Researcher: The target is an ANR family transcriptional regulator from Xenorhabdus: MTNEQYFNFANKAILHEKGEQYIQAALFWGKAADCAMHYKNRNWAIYRKEHNEIRNTLHIRHEDECKKTANRKTAVVLKAHIDRSK

The starting antibody Fv, numbered sequentially along each chain, is: VH: QVHLVQSGAEVKEPGSSVTVSCKASGGTLITYTISWVRQAPGQGLEWMGGILPALRRTTSAQRFQGRVTFTADESTTTVYMDLSSLRSDDTAVYYCARDPNDLLKGPPRNPNNLFDSWGQGTLVTVSS VL: EIVMTQSPATLSLSSGERATLSCRASRSVDTALAWYQQKPGQAPRLLIYDASTLATGFSARFAGSGSGTEFTLTISSLQSEDSAIYYCQQGVKNTPITFGQGTKVEIK

Computed backbone of the complex, before any changes:
Amino acid sequence: MTNEQYFNFANKAILHEKGEQYIQAALFWGKAADCAMHYKNRNWAIYRKEHNEIRNTLHIRHEDECKKTANRKTAVVLKAHIDRSK
Amino acid sequence: QVHLVQSGAEVKEPGSSVTVSCKASGGTLITYTISWVRQAPGQGLEWMGGILPALRRTTSAQRFQGRVTFTADESTTTVYMDLSSLRSDDTAVYYCARDPNDLLKGPPRNPNNLFDSWGQGTLVTVSS
Amino acid sequence: EIVMTQSPATLSLSSGERATLSCRASRSVDTALAWYQQKPGQAPRLLIYDASTLATGFSARFAGSGSGTEFTLTISSLQSEDSAIYYCQQGVKNTPITFGQGTKVEIK
Repeated sequence: MTNEQYFNFANKAILHEKGEQYIQAALFWGKAADCAMHYKNRNWAIYRKEHNEIRNTLHIRHEDECKKTANRKTAVVLKAHIDRSK
Repeated sequence: QVHLVQSGAEVKEPGSSVTVSCKASGGTLITYTISWVRQAPGQGLEWMGGILPALRRTTSAQRFQGRVTFTADESTTTVYMDLSSLRSDDTAVYYCARDPNDLLKGPPRNPNNLFDSWGQGTLVTVSS
Repeated sequence: EIVMTQSPATLSLSSGERATLSCRASRSVDTALAWYQQKPGQAPRLLIYDASTLATGFSARFAGSGSGTEFTLTISSLQSEDSAIYYCQQGVKNTPITFGQGTKVEIK
């Protein structure tokens, strides 16, 4: 039952990933982690949650850093990570 | 191959603060979890906390909450640990260590917390 | 917090002997268990991860086993370069990271 709940949430997270809805994907990976019966599955779900959070955040942070004249070097680094995520 | 290079040894007075830096060469820290681990003379390893720079997310072990701060400068691939209100029992070697999983990449080979790259260590001596 | 307990504190053996180091977790960590080797004046070095997977750069003389709460590191034929302190570490995410207190291995 808990194992079934884990996969239900994980599958919802994957559908959101396919739709590039990374905030929602991270939400459902978090719910999967809360239902996990084994720490291996829990660690996987937490990894996927954080992975989707990074995918969502890189563009927002890049734009924020470009607006700050003192942080152009950071903006270049963030852009490189955005590019390698594609 | 990433190499973690830490700032040099420090001698501090009780009540003061210290900042230890950890800079990556040959790799990045931004999308990795970076931890700080200390070791008092003749003692074991003690996790202090860590940072995930891409998310600006930090975690501190309860014992250090209120005294330790972790920050990152993504433009220089450097992370920092600031420890305040130093006491003699803070005398230790302080290590930075990187989790092998790049969180921007697809599924990891191993999702567990672990440390495959360590800095050389920074001795902080708090005189009495 | 998951408490990691190692035994023995010190293991004194002759060259060529089999060393057996124990690590116990206060609750199950499944296979989220790593071993580190630390020599004097050096940073720890990842030796075993996921309970039994040998890290690159170490001899197959090192073997890890166990799951749940009880774990073992075995050195099949102790060499002089194996003299070090060995630490276990649980790798459960979103919990405080904890190490065992260490087992010192020395050659008689």

Modeller: All structures here, and all judgements of whether binding rises, falls or holds, are computed rather than measured.

Researcher: What do VH Leu104→Ala and VL Asp30→Pro do together?

Modeller: Predicted affinity is much lower. VH Leu104, in CDR-H3, lies against target Leu58, His81, Arg84 and Ser85, which alanine cannot reach, and CDR-H1 also loses target His81. In CDR-L1, proline stays against target Tyr39 but gives up a hydrogen bond to its backbone. The lost packing may matter in this pose, but the two effects cannot be separated.

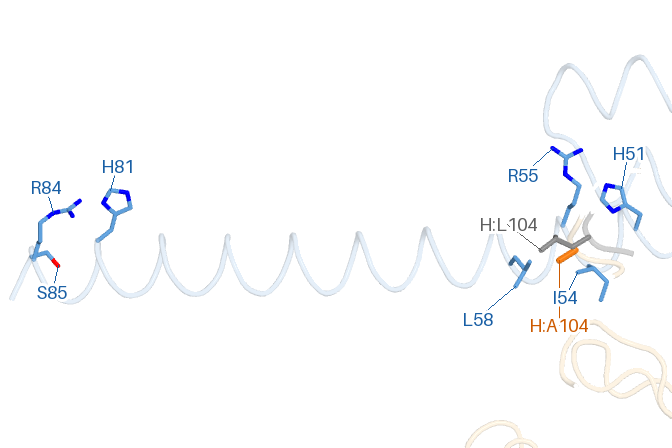
VH Leu104→Ala near target His51, Leu58 and His81, with the old side chain gray, the new one orange and target residues blue. These views use one predicted model apiece and draw its polar contacts as dashes; only those that persist from model to model count as bonds in the text.

Researcher: What about VH Thr31→Ser, Leu103→Lys and Pro107→Phe, with VL Arg27→Asn?

Modeller: The modelled interaction gets weaker. VH Lys103 keeps target Tyr47 but loses leucine's contacts with Ile54 and His51. VH Ser31 lets go of target His81 and Arg84, and VH Phe107 leaves target Trp44. VL position 27 was only marginally involved. The starting design stays.

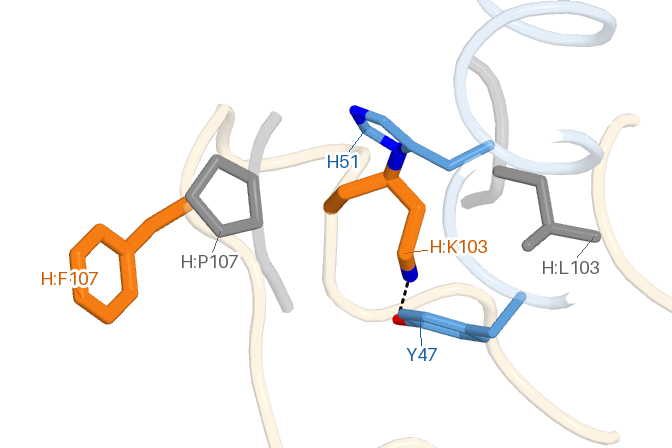
VH Leu103→Lys and Pro107→Phe by target Tyr47 and His51, with the old binder overlaid on the new pose.

Researcher: And VH Pro107→Lys alone?

Modeller: The predicted effect is positive, making this the best design so far. Like proline, lysine rests on target Trp44, and its long aliphatic stem can suit an aromatic face. The backbone hydrogen bond from VH Gly106 moves from target Tyr47 to Arg48, so freeing the backbone from proline may let the loop settle differently.

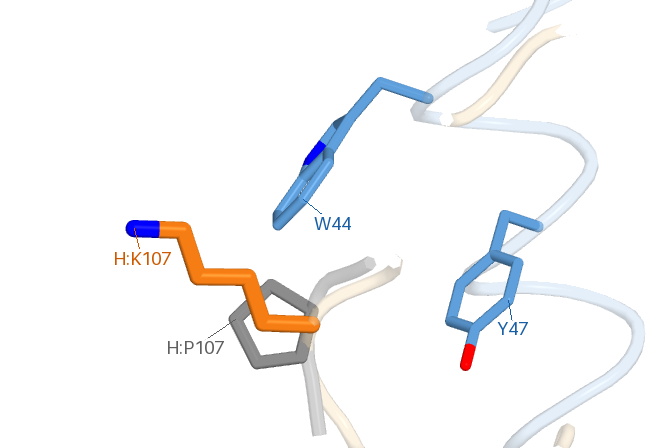
VH Pro107→Lys beside target Trp44 and Tyr47.

Researcher: On that design, what follows from VH Pro53→Val, Leu103→Phe and Lys105→Leu, plus VL Gly91→Leu?

Modeller: They are predicted to be strongly deleterious, and no reliable complex emerges. The original residues all form hydrogen bonds involving backbone: VH Pro53 with target Arg61, VH Leu103 and Lys105 with target His51, and VL Gly91 with target Asn43. Altered loop shapes could disturb these, but that is conjecture.

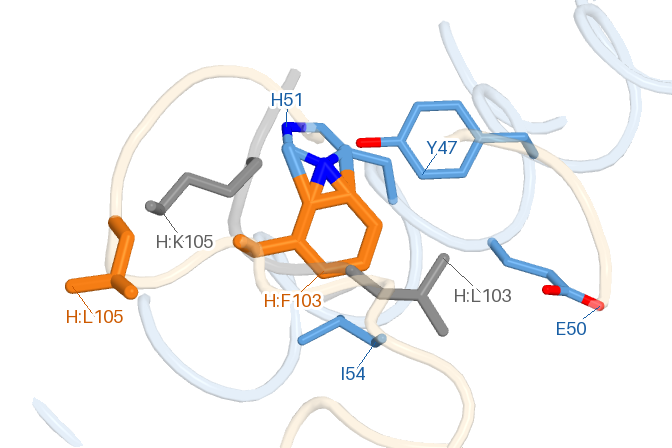
VH Leu103→Phe and Lys105→Leu with target Tyr47, Glu50, His51 and Ile54.

Researcher: How does VH Leu103→Asp fare?

Modeller: Predicted affinity is lower. Leucine sits against target Tyr47 and Ile54 and makes a backbone hydrogen bond with His51. Aspartate holds no lasting contact, and the pose shifts. A short, charged side chain probably suits this hydrophobic patch poorly, especially near target Glu50.

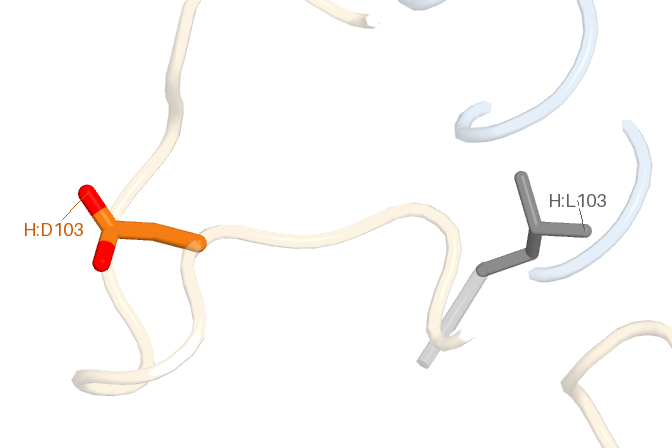
VH Leu103→Asp, with the old binder overlaid on the new pose and no target residue near enough to draw.

Researcher: What happens with VH Asn101→Phe and Pro108→Tyr?

Modeller: The predicted effect is negative. VH Phe101 loses asparagine's contact with target Tyr47, while VH Tyr108 touches only Tyr47 where proline also met Trp44. The backbone hydrogen bond between VH Asp102 and target Tyr47 goes too. Proline's compact ring may fit these aromatics better than a bulkier one.

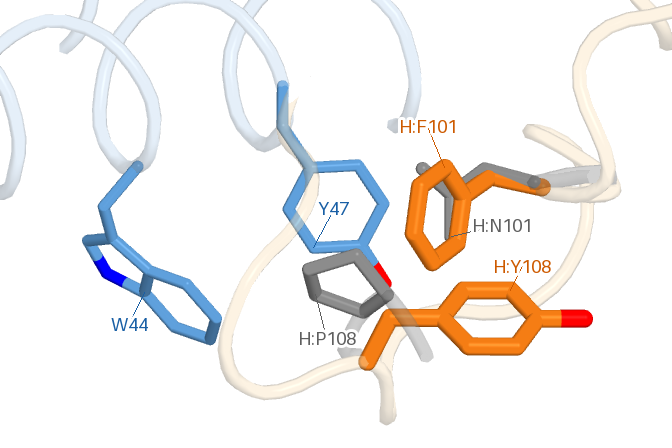
VH Pro108→Tyr and Asn101→Phe near target Trp44 and Tyr47.

Researcher: Take VH Pro53→Phe, Leu55→Ile and Asn112→Leu, with VL Asp30→Leu.

Modeller: The modelled interaction gets much weaker. In CDR-H2, VH Phe53 loses the backbone hydrogen bond to target Arg61, and VH Ile55 keeps target Glu53 and Thr57 but not Ile54. The leucines at VH 112 and VL 30 cannot make the former side-chain hydrogen bonds to target Asn43 and Tyr39. No single loss can be blamed.

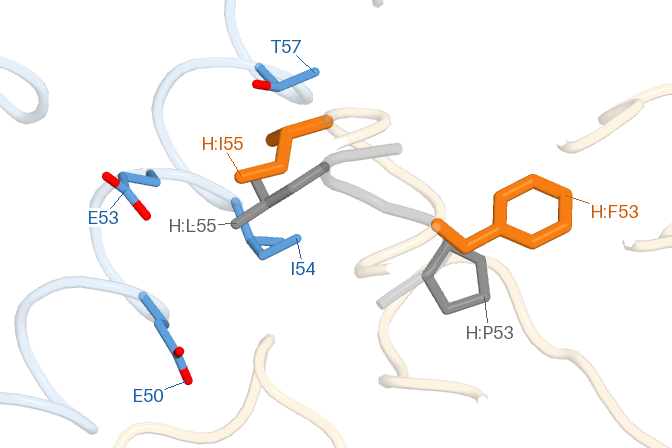
VH Leu55→Ile and Pro53→Phe with target Glu53, Ile54 and Thr57.

Researcher: What does VL Ser28→Gly do?

Modeller: It is predicted to be neutral. This CDR-L1 position only grazes target Tyr39 with either residue, so the hydroxyl probably contributes little. Serine stays.

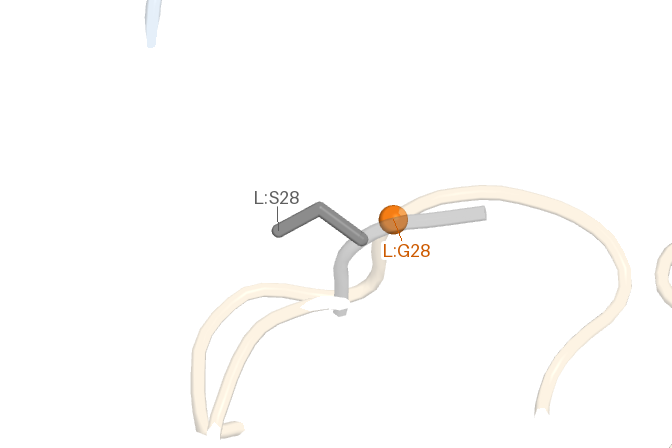
VL Ser28→Gly, with no target residue near enough to draw.

Researcher: How about VH Leu52→Tyr, Leu103→Phe, Gly106→Asn and Asn112→His?

Modeller: Predicted affinity is far lower, with no dependable pose. Both VH leucines previously touch target Ile54, while VH Gly106 and Asn112 hydrogen-bond to target Arg48 and Asn43. Every replacement is larger, so crowding is plausible, though unconfirmed.

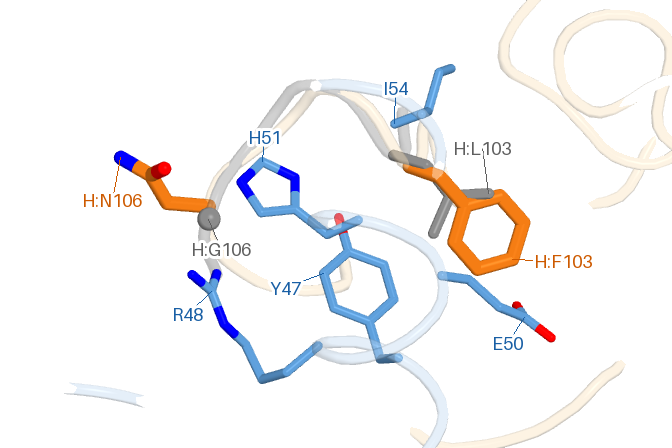
VH Leu103→Phe and Gly106→Asn near target Tyr47, Arg48, His51 and Ile54.

Researcher: And VH Leu52→Val?

Modeller: Predicted affinity is essentially unchanged. The shorter valine only brushes target Ile54, while VH Leu103 gains contact with target Glu50. Close packing from this CDR-H2 position appears dispensable, but the mutation is not kept.

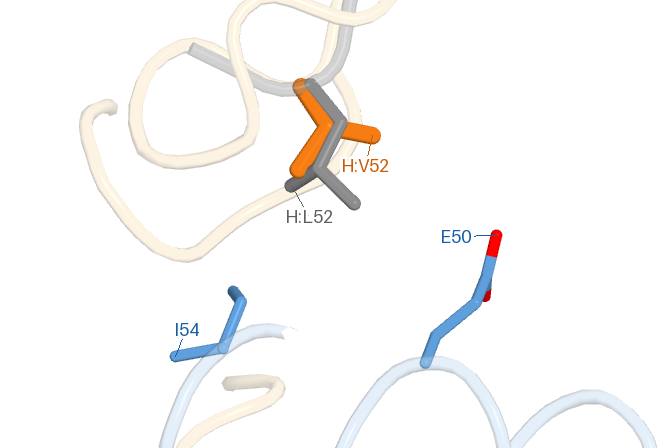
VH Leu52→Val beside target Glu50 and Ile54.

Researcher: What comes of pairing VH Gly106→Pro with VL Asp30→Pro?

Modeller: The pair is predicted to be beneficial, and both join the best design so far. VH Pro106 keeps the backbone hydrogen bond to target Arg48, and VH Lys107 and Pro111 gain ones to target Tyr47 and Asn43, although VH Ala54 and VL Gly91 lose theirs. VL Pro30 again rests on target Tyr39 without aspartate's hydrogen bond. Proline may stiffen either loop in a useful shape, but the credit is joint.

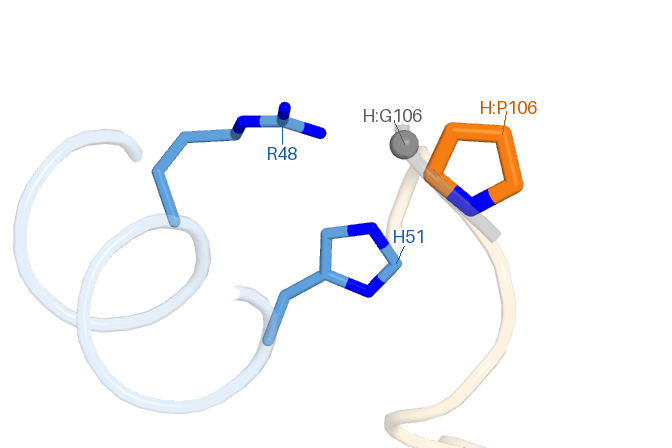
VH Gly106→Pro with target Arg48 and His51.

Researcher: From there, what do VH Leu103→Phe and Pro106→Leu give?

Modeller: The predicted effect is strongly negative, and the contacts do little to explain it. VH Phe103 keeps leucine's partners and adds target Glu50, and VH Leu106 still bonds to target Arg48, though VH Asn101 leaves target Tyr47. Lost rigidity or awkward bulk could be responsible.

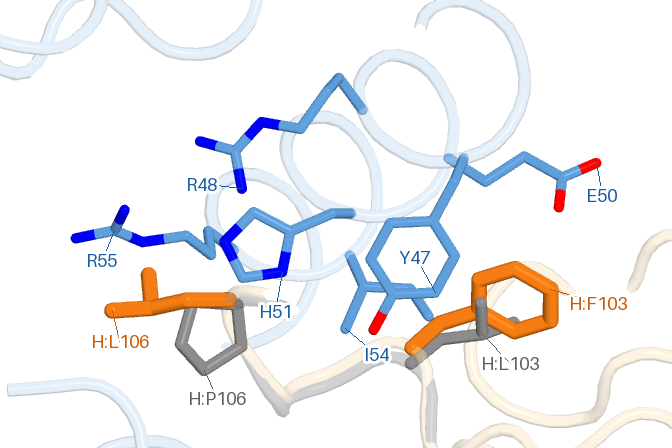
VH Leu103→Phe and Pro106→Leu near target Tyr47, Arg48, Glu50 and Ile54, with the old binder overlaid on the new pose.

Researcher: What about VH Asp102→Arg with Asn112→Phe?

Modeller: The modelled interaction gets far weaker, and the antibody finds no convincing placement. VH Asp102 had a backbone hydrogen bond with target Tyr47, and VH Asn112 a hydrogen bond to target Asn43. Reversing a charge or replacing a small amide with a ring might each unsettle CDR-H3.

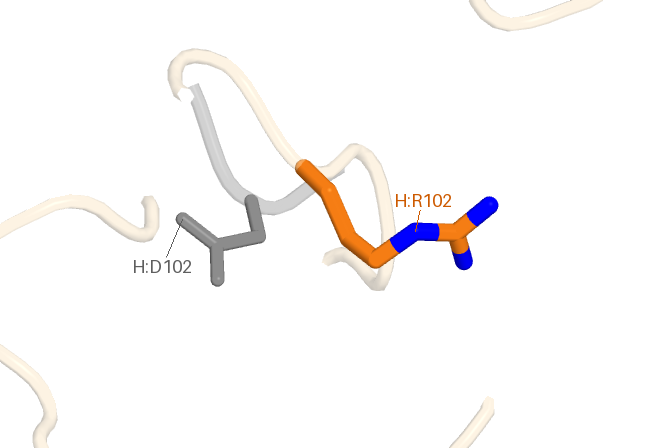
VH Asp102→Arg, with no target residue near enough to draw.

Researcher: Consider VH Leu55→Tyr, Lys105→Arg and Lys107→Met, with VL Pro30→Gln.

Modeller: Predicted affinity is much lower, and the pose is too uncertain to interpret. These mutations touch widely spaced contacts: VH Leu55 on target Glu53 and Ile54, the VH lysines around target Trp44, Tyr47 and His51, and VL Pro30 on target Tyr39. The cause remains unresolved.

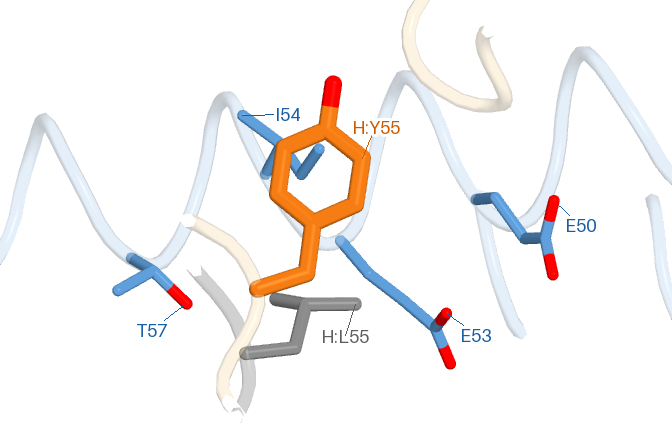
VH Leu55→Tyr by target Glu53, Ile54 and Thr57, with the variant overlaid on the earlier pose.

Researcher: How do VH Leu52→Ile and Leu104→Ala fare with VL Thr31→Asp and Asn94→Arg?

Modeller: Predicted affinity is higher, so all four enter the best design so far. In CDR-L3, VL Asn94 hardly reached the target, whereas arginine forms a salt bridge with target Asp34 and lies against Ile46, despite nearby Lys49. That may outweigh the looser packing at VH 52 and 104 and the hydrogen bond VL Thr31 made to target Tyr39, though it is not tested alone. Unlike in the first step, VH Leu104 now touches only target Ile54 and Leu58, so alanine may cost less.

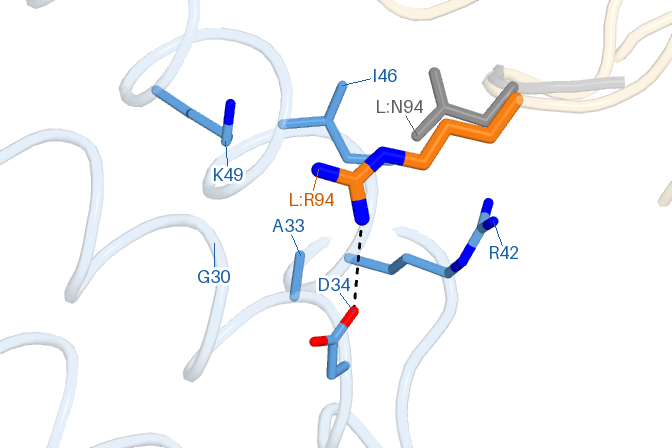
VL Asn94→Arg among target Asp34, Arg42, Ile46 and Lys49.

Researcher: And VH Asn101→Arg with Pro108→Leu?

Modeller: They are predicted to be highly deleterious. Both old residues lie against target Tyr47, the proline also against Trp44, and neither replacement holds a contact. VH Asp102 and Lys107 lose their grip on these aromatics too, suggesting that the loop's fit depends on one or both positions.

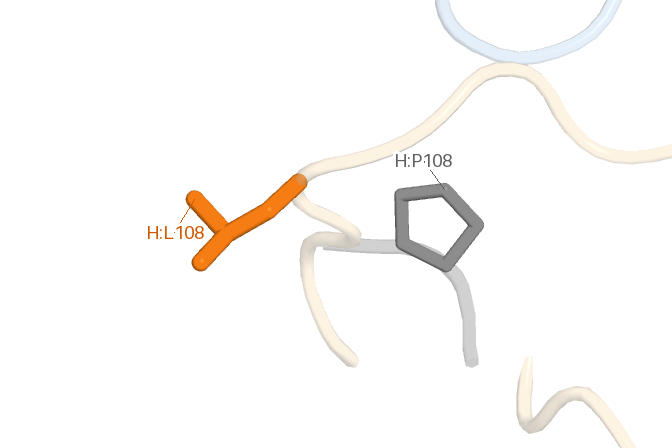
VH Pro108→Leu, with the old binder overlaid on the new pose and no target residue near enough to draw.

Researcher: Which design is best overall?

Modeller: The one carrying VH Leu52→Ile, Leu104→Ala, Gly106→Pro and Pro107→Lys, with VL Asp30→Pro, Thr31→Asp and Asn94→Arg. Its predicted affinity is far higher than at the start, and its interface is confidently modelled.

Its sequence is: VH: QVHLVQSGAEVKEPGSSVTVSCKASGGTLITYTISWVRQAPGQGLEWMGGIIPALRRTTSAQRFQGRVTFTADESTTTVYMDLSSLRSDDTAVYYCARDPNDLAKPKPRNPNNLFDSWGQGTLVTVSS VL: EIVMTQSPATLSLSSGERATLSCRASRSVPDALAWYQQKPGQAPRLLIYDASTLATGFSARFAGSGSGTEFTLTISSLQSEDSAIYYCQQGVKRTPITFGQGTKVEIK

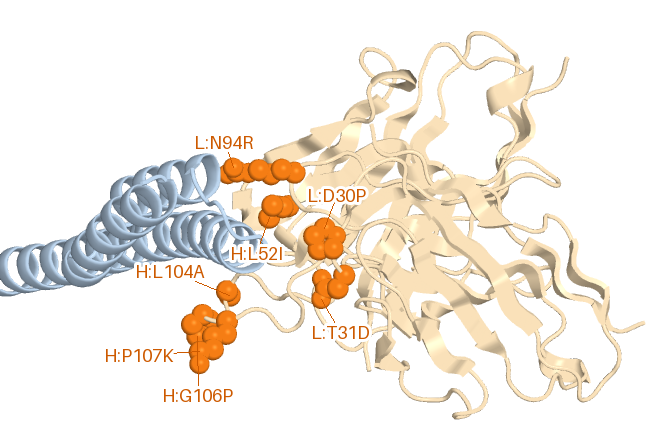
The final complex, with the target pale blue, the binder pale orange and side chains that differ from the start as orange spheres.

Researcher: What does this target want from a binder?

Modeller: The predictions favor a CDR-H3 fitted around target Trp44 and Tyr47, with backbone hydrogen bonds to Asn43, Tyr47, Arg48 and His51. In VH, that means an aliphatic leucine at 103, lysine at 107 and, on evidence from combined mutations, prolines at 106 and 108 and small polar residues at 101, 102 and 112.

Around this core, the favored design puts VH Leu55 on target Ile54, VL Pro30 on target Tyr39, and opposite charges together: VL Arg94 with target Asp34, VH Arg57 with target Glu53, and VH Glu74 with target Arg61. VH 52 tolerates a smaller aliphatic residue, and VL 28 tolerates glycine.

The predictions argue against charge at VH 103, most clearly aspartate, and against added aromatic bulk in CDR-H2 or CDR-H3, although those rings were only tried alongside other mutations.